Side-chain replacements in a minibinder against a Bacillales MPN domain

A phenylalanine projects from a helix of the target, an MPN domain-containing protein from Bacillales, near a strand with backbone available for pairing. The starting design, a 92-residue minibinder, was modelled with its first strand along that strand and its second helix against the phenylalanine. All structures and effects on binding came from calculation, and none from experiment.

Target sequence: MNGIRDVVREEQPRERLLLEGAGSLSNRELLAVLLRTGSKEETVLKLSDKILHQFDGLRMLKDATLEELISIHGVGISKASQLMAAFELGRRMVRLEYQNRYSIRSPEDCAKYMMEEMRFLQQEHFVCLYLNTKNQVIHRQTIFIGSLNTSIVHPREVFKEAFRRAAASIICLHNHPSGDPLSIV

Starting design: DERFRNLAIRLLQPSDDPDVVLKIIFYTARGPKIITAEVRPNDDRLDVDLVGLREDGRAVLASPSYREMLDIIMQGYAEFYGYRGFRIRIVN

Predicted complex (target, then binder):
């Protein structure tokens, strides 16, 4: 790690990422990792500060165009392309997660959830779904599996978890493989 | 064939205070059935008063499967608040 002796901790974002994880880094440090290098005139951390200042933090940066990015001295097409690719991947990750959330407002929605998410269950399950104010499933917890007192989670933990997650509501599902599906036929 | 059954019960709002009104929604094949429960401490248990219960709500509670789910959840609710159990009462 050549140069580590002469560099303050805040100027080694890659090393901090490896040692402490990406979540420990500031926005300027994350940008510095993405950009890798600065210019002849400034360090990568200083360039990252300039970018964040130009776009009022992340708020405007997420929608920056190529032309807006390359207008910043020290940001050429290569660096701008790297940033735009990273932001697009982030948008897709958020979009994918949003697409996969189930909205449950009816027995049919519950059945669809079970068919798509729990379709291989061969035993009796008692499952609690935690919903946000938009009725989207934000968490699932299995209380027991099988014929009886084989509890994985004590029922009192159901409500403890609801408060931890700020759930607006709880739906409890009971899959009884030998039971009668009510009136659905 | 009676080998498979899907049931859902929904509690609208968890609270950190057991002195609360709960809206319990049973998702049935004929649509959602909303039951209002008034929950109050009574010594070492919670009294769960089902208020304004109509004929279709009584039919849902007569189903062993829905009743079993309600009993499991209400027992967990009582224990979460430090009570030994609960007692369901039907109130006009």
């Amino acid at each position: 790690m050549n140069g580590i002796r002469d560099v303050v901790r805040e100027e080694q974002p890659r090393e901090r990422l490896l040692l402490e994880g990406a979540g420990s880094l500031s926005n300027r440090e994350l940008l510095a990792v993405l950009l890798r290098t600065g210019s002849k005139e400034e360090t990568v951390l200083k360039l990252s500060d300039k970018i964040l200042h130009q776009f009022d933090g992340l708020r405007m940066l997420k929608d920056a165009t190529l032309e807006e990015l390359i207008s910043i001295h020290g940001v050429g097409i290569s660096k701008a392309s790297q940033l735009m690719a990273a932001f697009e991947l982030g948008r897709r990750m958020v979009r994918l997660e949003y697409q996969n959330r189930y909205s449950i407002r009816s027995p049919e929605d519950c059945a669809k959830y079970m068919m798509e998410e729990m379709r291989f269950l061969q035993q009796e399950h008692f499952v609690c779904l935690y919903l946000n104010t938009k009725n989207q499933v934000i968490h699932r917890q299995t209380i027991f599996i099988g014929s009886l007192n084989t509890s994985i989670v004590h029922p009192r933990e159901v409500f403890k978890e609801a408060f931890r997650r700020a759930a607006a509501s709880i739906i409890c599902l009971h899959n009884h493989p030998s039971g009668d599906p009510l009136s659905i036929v | 064939d009676e080998r498979f059954r899907n049931l859902a019960i929904r509690l609208l709002q968890p609270s950190d205070d057991p002195d609360v009104v709960l809206k319990i929604i049973f998702y049935t094949a004929r649509g959602p059935k909303i039951i209002t429960a008034e929950v109050r401490p009574n010594d070492d248990r919670l009294d769960v008063d089902l208020v304004g219960l109509r004929e279709d709500g009584r039919a849902v509670l007569a189903s062993p499967s829905y009743r079993e789910m309600l009993d499991i959840i209400m027992q967990g609710y009582a224990e979460f608040y430090g009570y030994r159990g609960f007692r369901i009462r039907i109130v006009n």

Below, residues numbered above 100 belong to the target and all others to the binder. Each trial was compared with the reference, the best design up to that point, and its replacements were discarded unless stated otherwise.

1. R5F and F80Y together were predicted to stabilize the complex. In the first strand, R5 had rested against H176, whereas F5 lay on C110, A111 and M114, a largely nonpolar patch suited to an aromatic ring. In the second helix, Y80 retained the contacts with F159 and K160 but exchanged F163 for R156. Neither replacement could be credited alone, and both entered the reference.

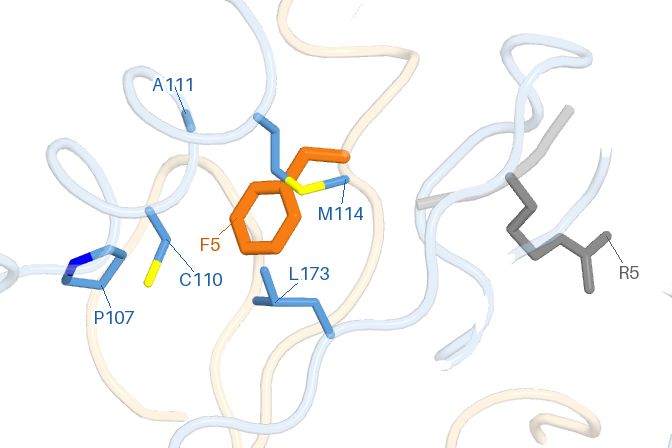
R5F near target C110, A111 and M114, with the old binder laid onto the new pose, the old side chain gray, the new one orange and target residues blue. Here and below, any dashes link polar atoms that lie close in one sampled model; the description keeps to bonds found in a majority of the models.

2. E79L was predicted to destabilize the complex severely. E79, in the second helix, had formed a hydrogen bond with H154, which leucine cannot do. The variant could not be placed reliably on the target, suggesting that a hydrophobic side chain was ill suited to this polar spot near R156.

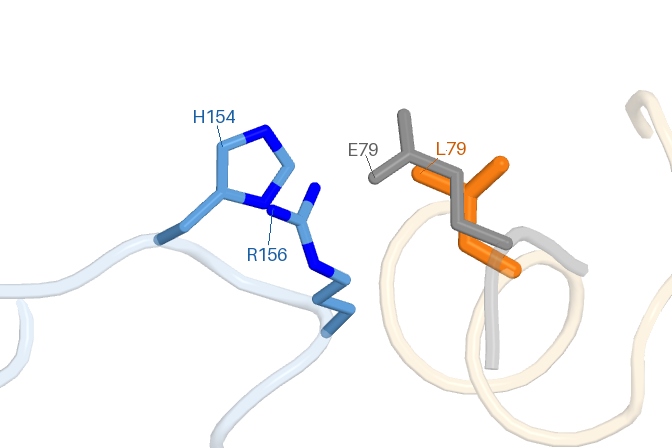
E79L beside target H154 and R156, with the variant laid onto the earlier pose.

3. With L7K and I73E, predicted stability was essentially unchanged. Position 7 only grazed the target as either residue. In the second helix, I73 had packed against F126, F159 and C172, of which E73 kept only C172. The binder shifted, and R10 took over the backbone hydrogen bond to C172 from I9, a rearrangement that may have offset the lost packing.

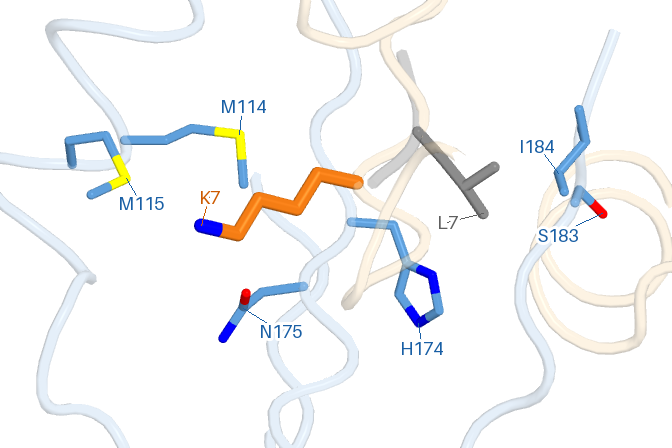
L7K among target M114, M115, H174 and I184.

4. S65D made no appreciable difference to predicted stability. This second-helix serine had brushed H176 and S183, while the aspartate lay against H174 and hydrogen-bonded to H176. A carboxylate can partner histidine, but the cost of shedding its water may have cancelled the gain.

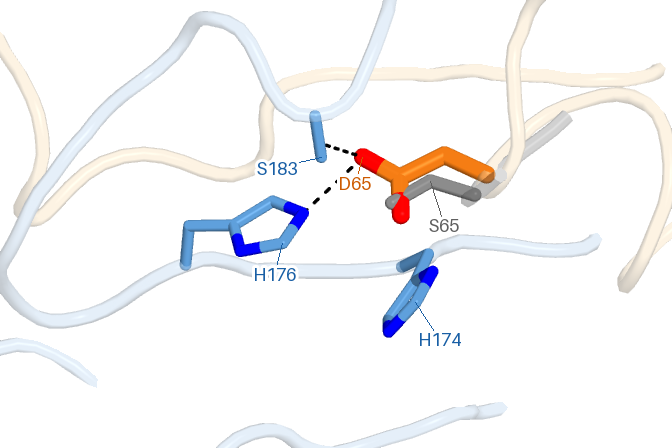
S65D near target H174, H176 and S183.

5. The pair F5L and L11N was predicted to leave the complex about as stable as before. L5 left the patch around A111 and made a backbone hydrogen bond to H174. N11 gave up the leucine's packing on F159 and I170 and its backbone bond to I170. In the shifted pose, L7 paired with C172 and F4 reached M118 and N175, possibly in compensation.

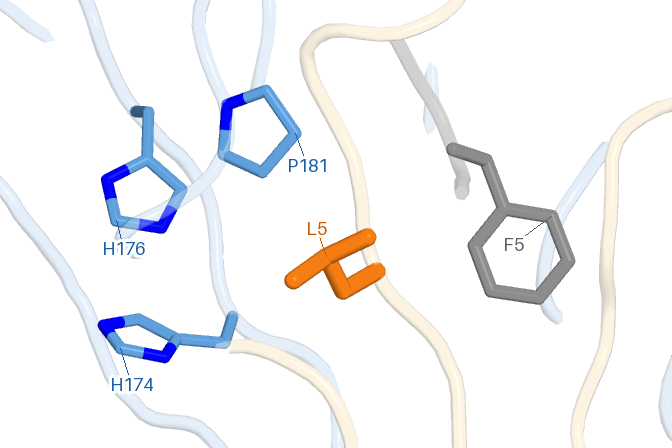
F5L near target H174, H176 and P181, with the old binder laid onto the new pose.

6. G76W was predicted to destabilize the complex. The glycine, in the second helix, had lightly touched P155, R156 and F159. Tryptophan reached F126, I143, P155 and V158, but L11 lost I170, I72 lost P155, and E79 lost its bond to H154. The large ring probably displaced its neighbors where the helix needed to approach closely.

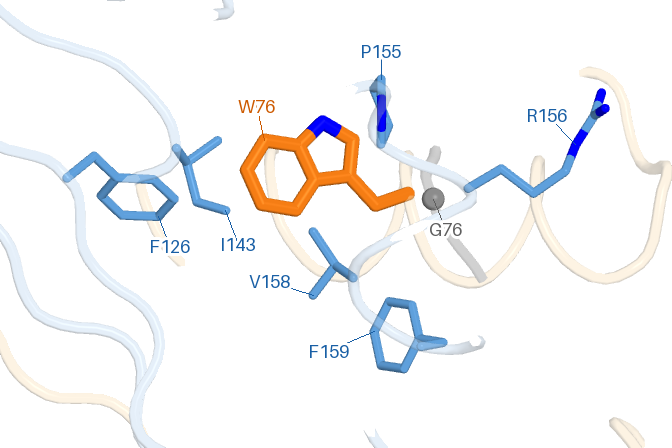
G76W among target F126, I143, P155 and V158.

7. No real change in stability was predicted for F4T. In the loop before the first strand, phenylalanine and threonine alike made only glancing contact around M114, N175 and H176, so the ring had apparently contributed little in this pose.

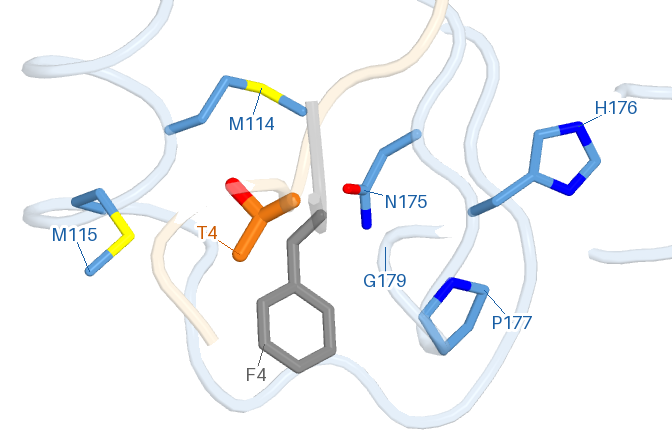
F4T near target M114, M115, N175 and H176.

8. F4N was likewise neutral in its predicted effect. N4 gained a backbone hydrogen bond to H176 where F4 had been loosely engaged, and F5 came against N175. These additions at the end of the strand brought no evident benefit.

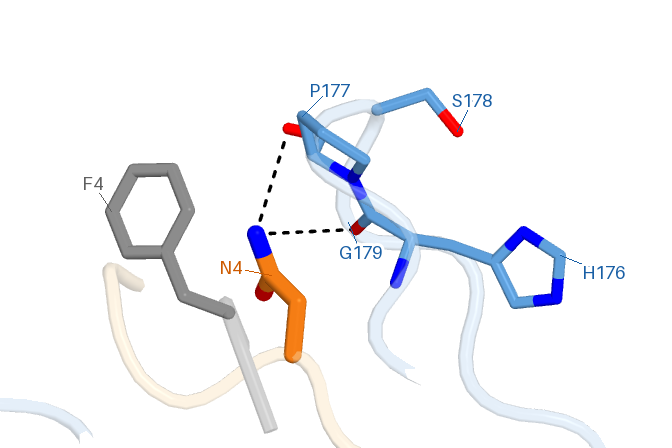
F4N beside the target loop from H176 to G179.

9. E79Q was predicted neither to stabilize nor to destabilize the complex. Glutamine lost the hydrogen bond to H154 and only skimmed P155 and R156. That bond and the negative charge were therefore dispensable, and the penalty for leucine more plausibly reflected its lack of polarity.

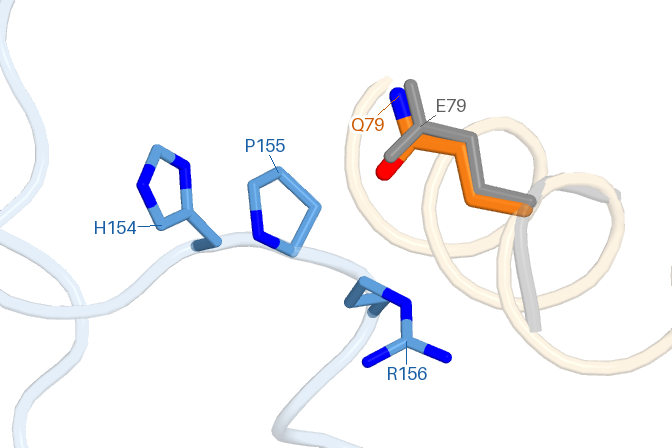
E79Q beside target H154, P155 and R156.

10. Predicted stability held roughly level with Y66V. The tyrosine, in the second helix, had leaned on I184, while the smaller valine made no lasting contact. Elsewhere N6 met L182 and A8 met C110. The contact with I184 seemed to be peripheral or easily replaced.

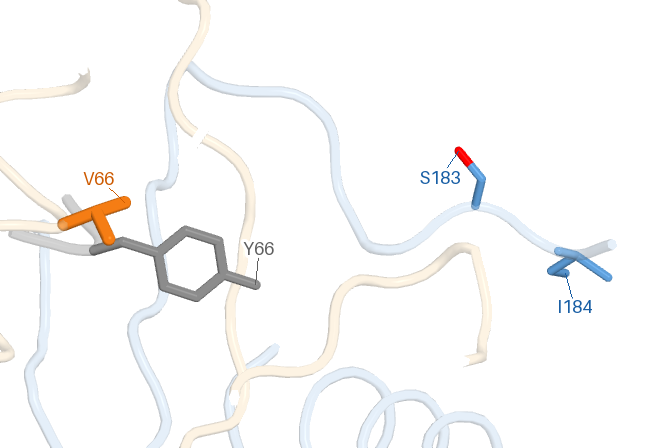
Y66V near target S183 and I184.

11. For I9L, the prediction was a strong destabilization of the complex. I9 had joined the first strand to C172 by a backbone hydrogen bond, and the variant had no dependable binding position. The contacts did not explain this, since leucine offers the same backbone groups. Isoleucine's β-branching, which favors strands, may have helped hold the segment in shape.

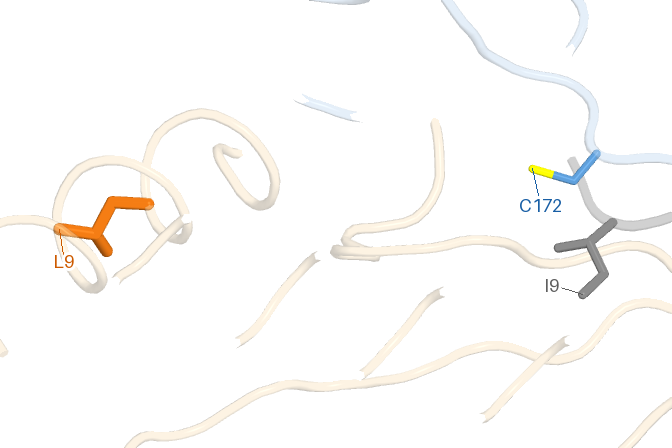
I9L beside target C172, with the variant laid onto the earlier pose.

12. I72M had little predicted effect on stability. In the second helix, I72 had packed on F126, F144 and P155, and the longer, flexible methionine traded F144 for I143 and L148. M69 meanwhile lost C172 and L173, and I73 lost C172. The change appeared to redistribute hydrophobic packing without improving it.

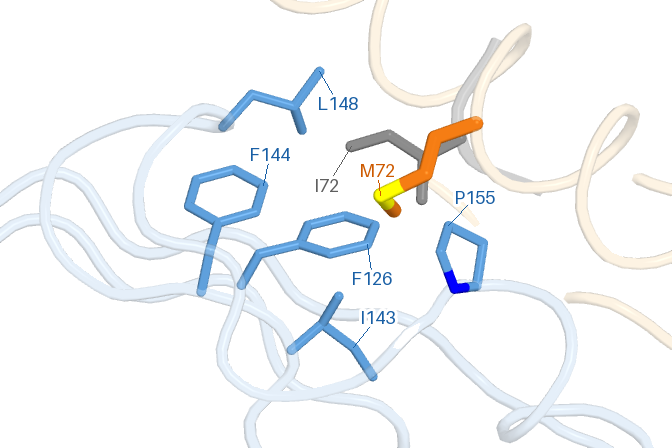
I72M among target F126, I143, F144, L148 and P155.

13. Y77K was predicted to destabilize the complex greatly. Y77, in the second helix, had rested on F159, and with lysine no trustworthy arrangement of the two chains emerged. A flexible, charged side chain was probably a poor substitute for a ring against this aromatic surface.

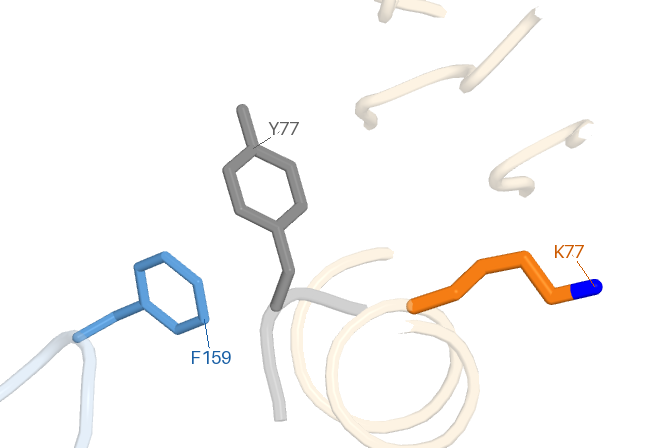
Y77K beside target F159, with the variant laid onto the earlier pose.

14. A stabilization of the complex was predicted for R10V. The arginine had hydrogen-bonded to N135 and the backbone of I104 and had packed on I171. V10 instead packed on C172 and took over the backbone bond from I9 as the strand slid. L11 released F159 and I170, while N6 paired with H176 and L7 settled on M118 and L173. Valine's preference for strands may have favored the new alignment, and R10V was carried into the reference.

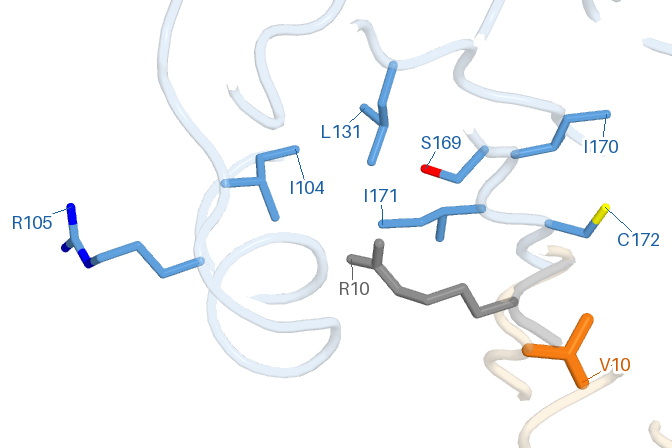
R10V near target I104, I170, I171 and C172.

15. Combining L7I with P32H left predicted stability much the same. L7 had contacted A111, M118, L173 and N175, whereas I7 kept L173 and added M115, remaining on a hydrophobic surface suited to either isomer. Loop position 32 had no persistent target contact before or after.

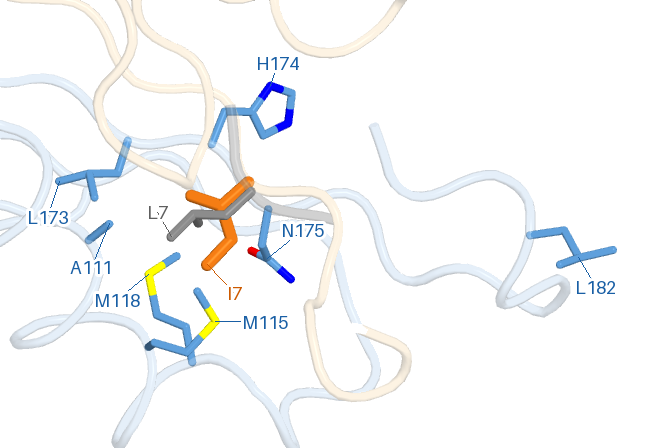
L7I among target A111, M115, M118 and L173.

16. F5E with E79R was predicted to destabilize the complex markedly. Position 5 had no sustained target contact as either residue. R79 lost the bond to H154 and lay against R156, bringing like charges together. The strand also slid, pairing N6 with H174 and A8 with C172, while F4 left M115 and L7 left M118. Charge repulsion was a plausible cause, but the two replacements were not separated.

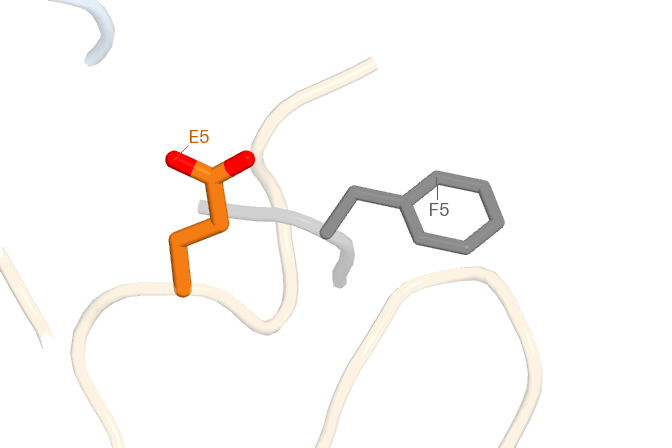
F5E with the old binder laid onto the new pose and no target residue near enough to be drawn.

17. E79D was predicted to stabilize the complex. The shorter side chain gave up the bond to H154 and rested against R156, whose positive charge would suit a carboxylate. The pose moved again, with F4 replacing N6 as the backbone partner of H176 and touching G179, and F5 reaching M115. The benefit may have come from the local fit, the realigned strand or both. This variant became the reference.

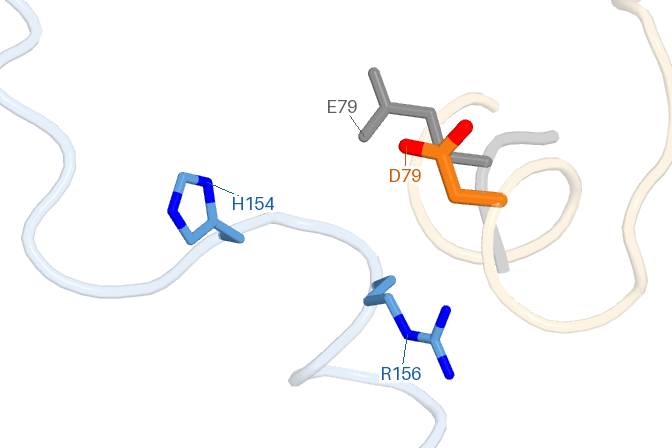
E79D beside target H154 and R156.

18. Together, E2I and A62M were predicted to destabilize the complex. Loop residue E2 had made no regular contact, whereas I2 packed on P107. Position 62, in the first helix, lacked stable contact in both forms. R3, F5 and L7 found new partners, but F4 lost G179 and its backbone bond to H176, and L7 lost A111. These losses may have outweighed the gains, though neither replacement could be blamed individually.

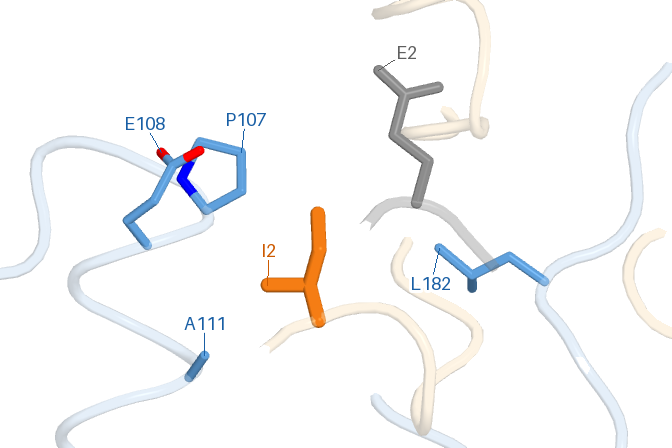
E2I near target P107, E108 and A111, with the old binder laid onto the new pose.

The best design overall was that of trial 17, carrying R5F, R10V, E79D and F80Y. It was predicted to form a far more stable complex than the starting design, and its interface was modelled with confidence.

Final design: DERFFNLAIVLLQPSDDPDVVLKIIFYTARGPKIITAEVRPNDDRLDVDLVGLREDGRAVLASPSYREMLDIIMQGYADYYGYRGFRIRIVN

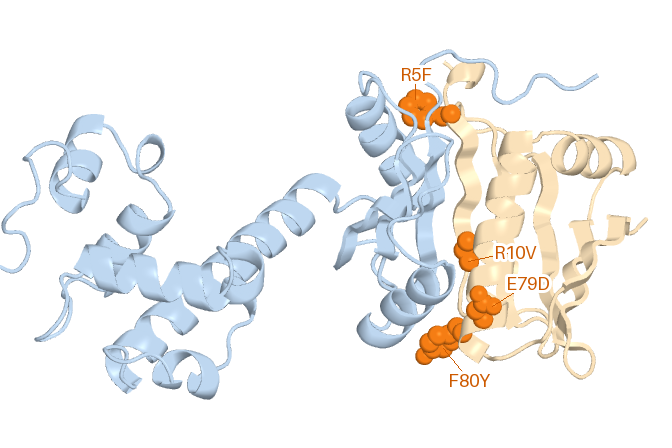
The whole final complex, with the target pale blue, the binder pale orange and side chains differing from the start as orange spheres.

The predictions favored a binder that paired an extended strand with the target's backbone. In the final model, F4, N6, A8, V10 and L12 bonded to H176, H174, C172, I170 and A168, respectively. Between them, hydrophobic side chains met the target's helices, with F5 on M115 and M118, L7 on A111, and I9 on P107. The alignment shifted readily, so these contacts depended on the pose, but β-branched residues were preferred at positions 9 and 10.

The other main feature was a hydrophobic cover for F159, supplied by V10, L12, L22, I73, Y77 and Y80, with M69 and I72 on F126 and Y80 and Y81 on F163. The predictions favored an aromatic ring at 77, a small residue at 76 and a polar one at 79, best of all aspartate beside R156. They argued against leucine at 9 or 79, tryptophan at 76, lysine at 77 and, less certainly, arginine at 79. Positions 4, 65 and 66 tolerated change in the poses tested, and an added hydrogen bond or larger side chain did not by itself improve predicted binding.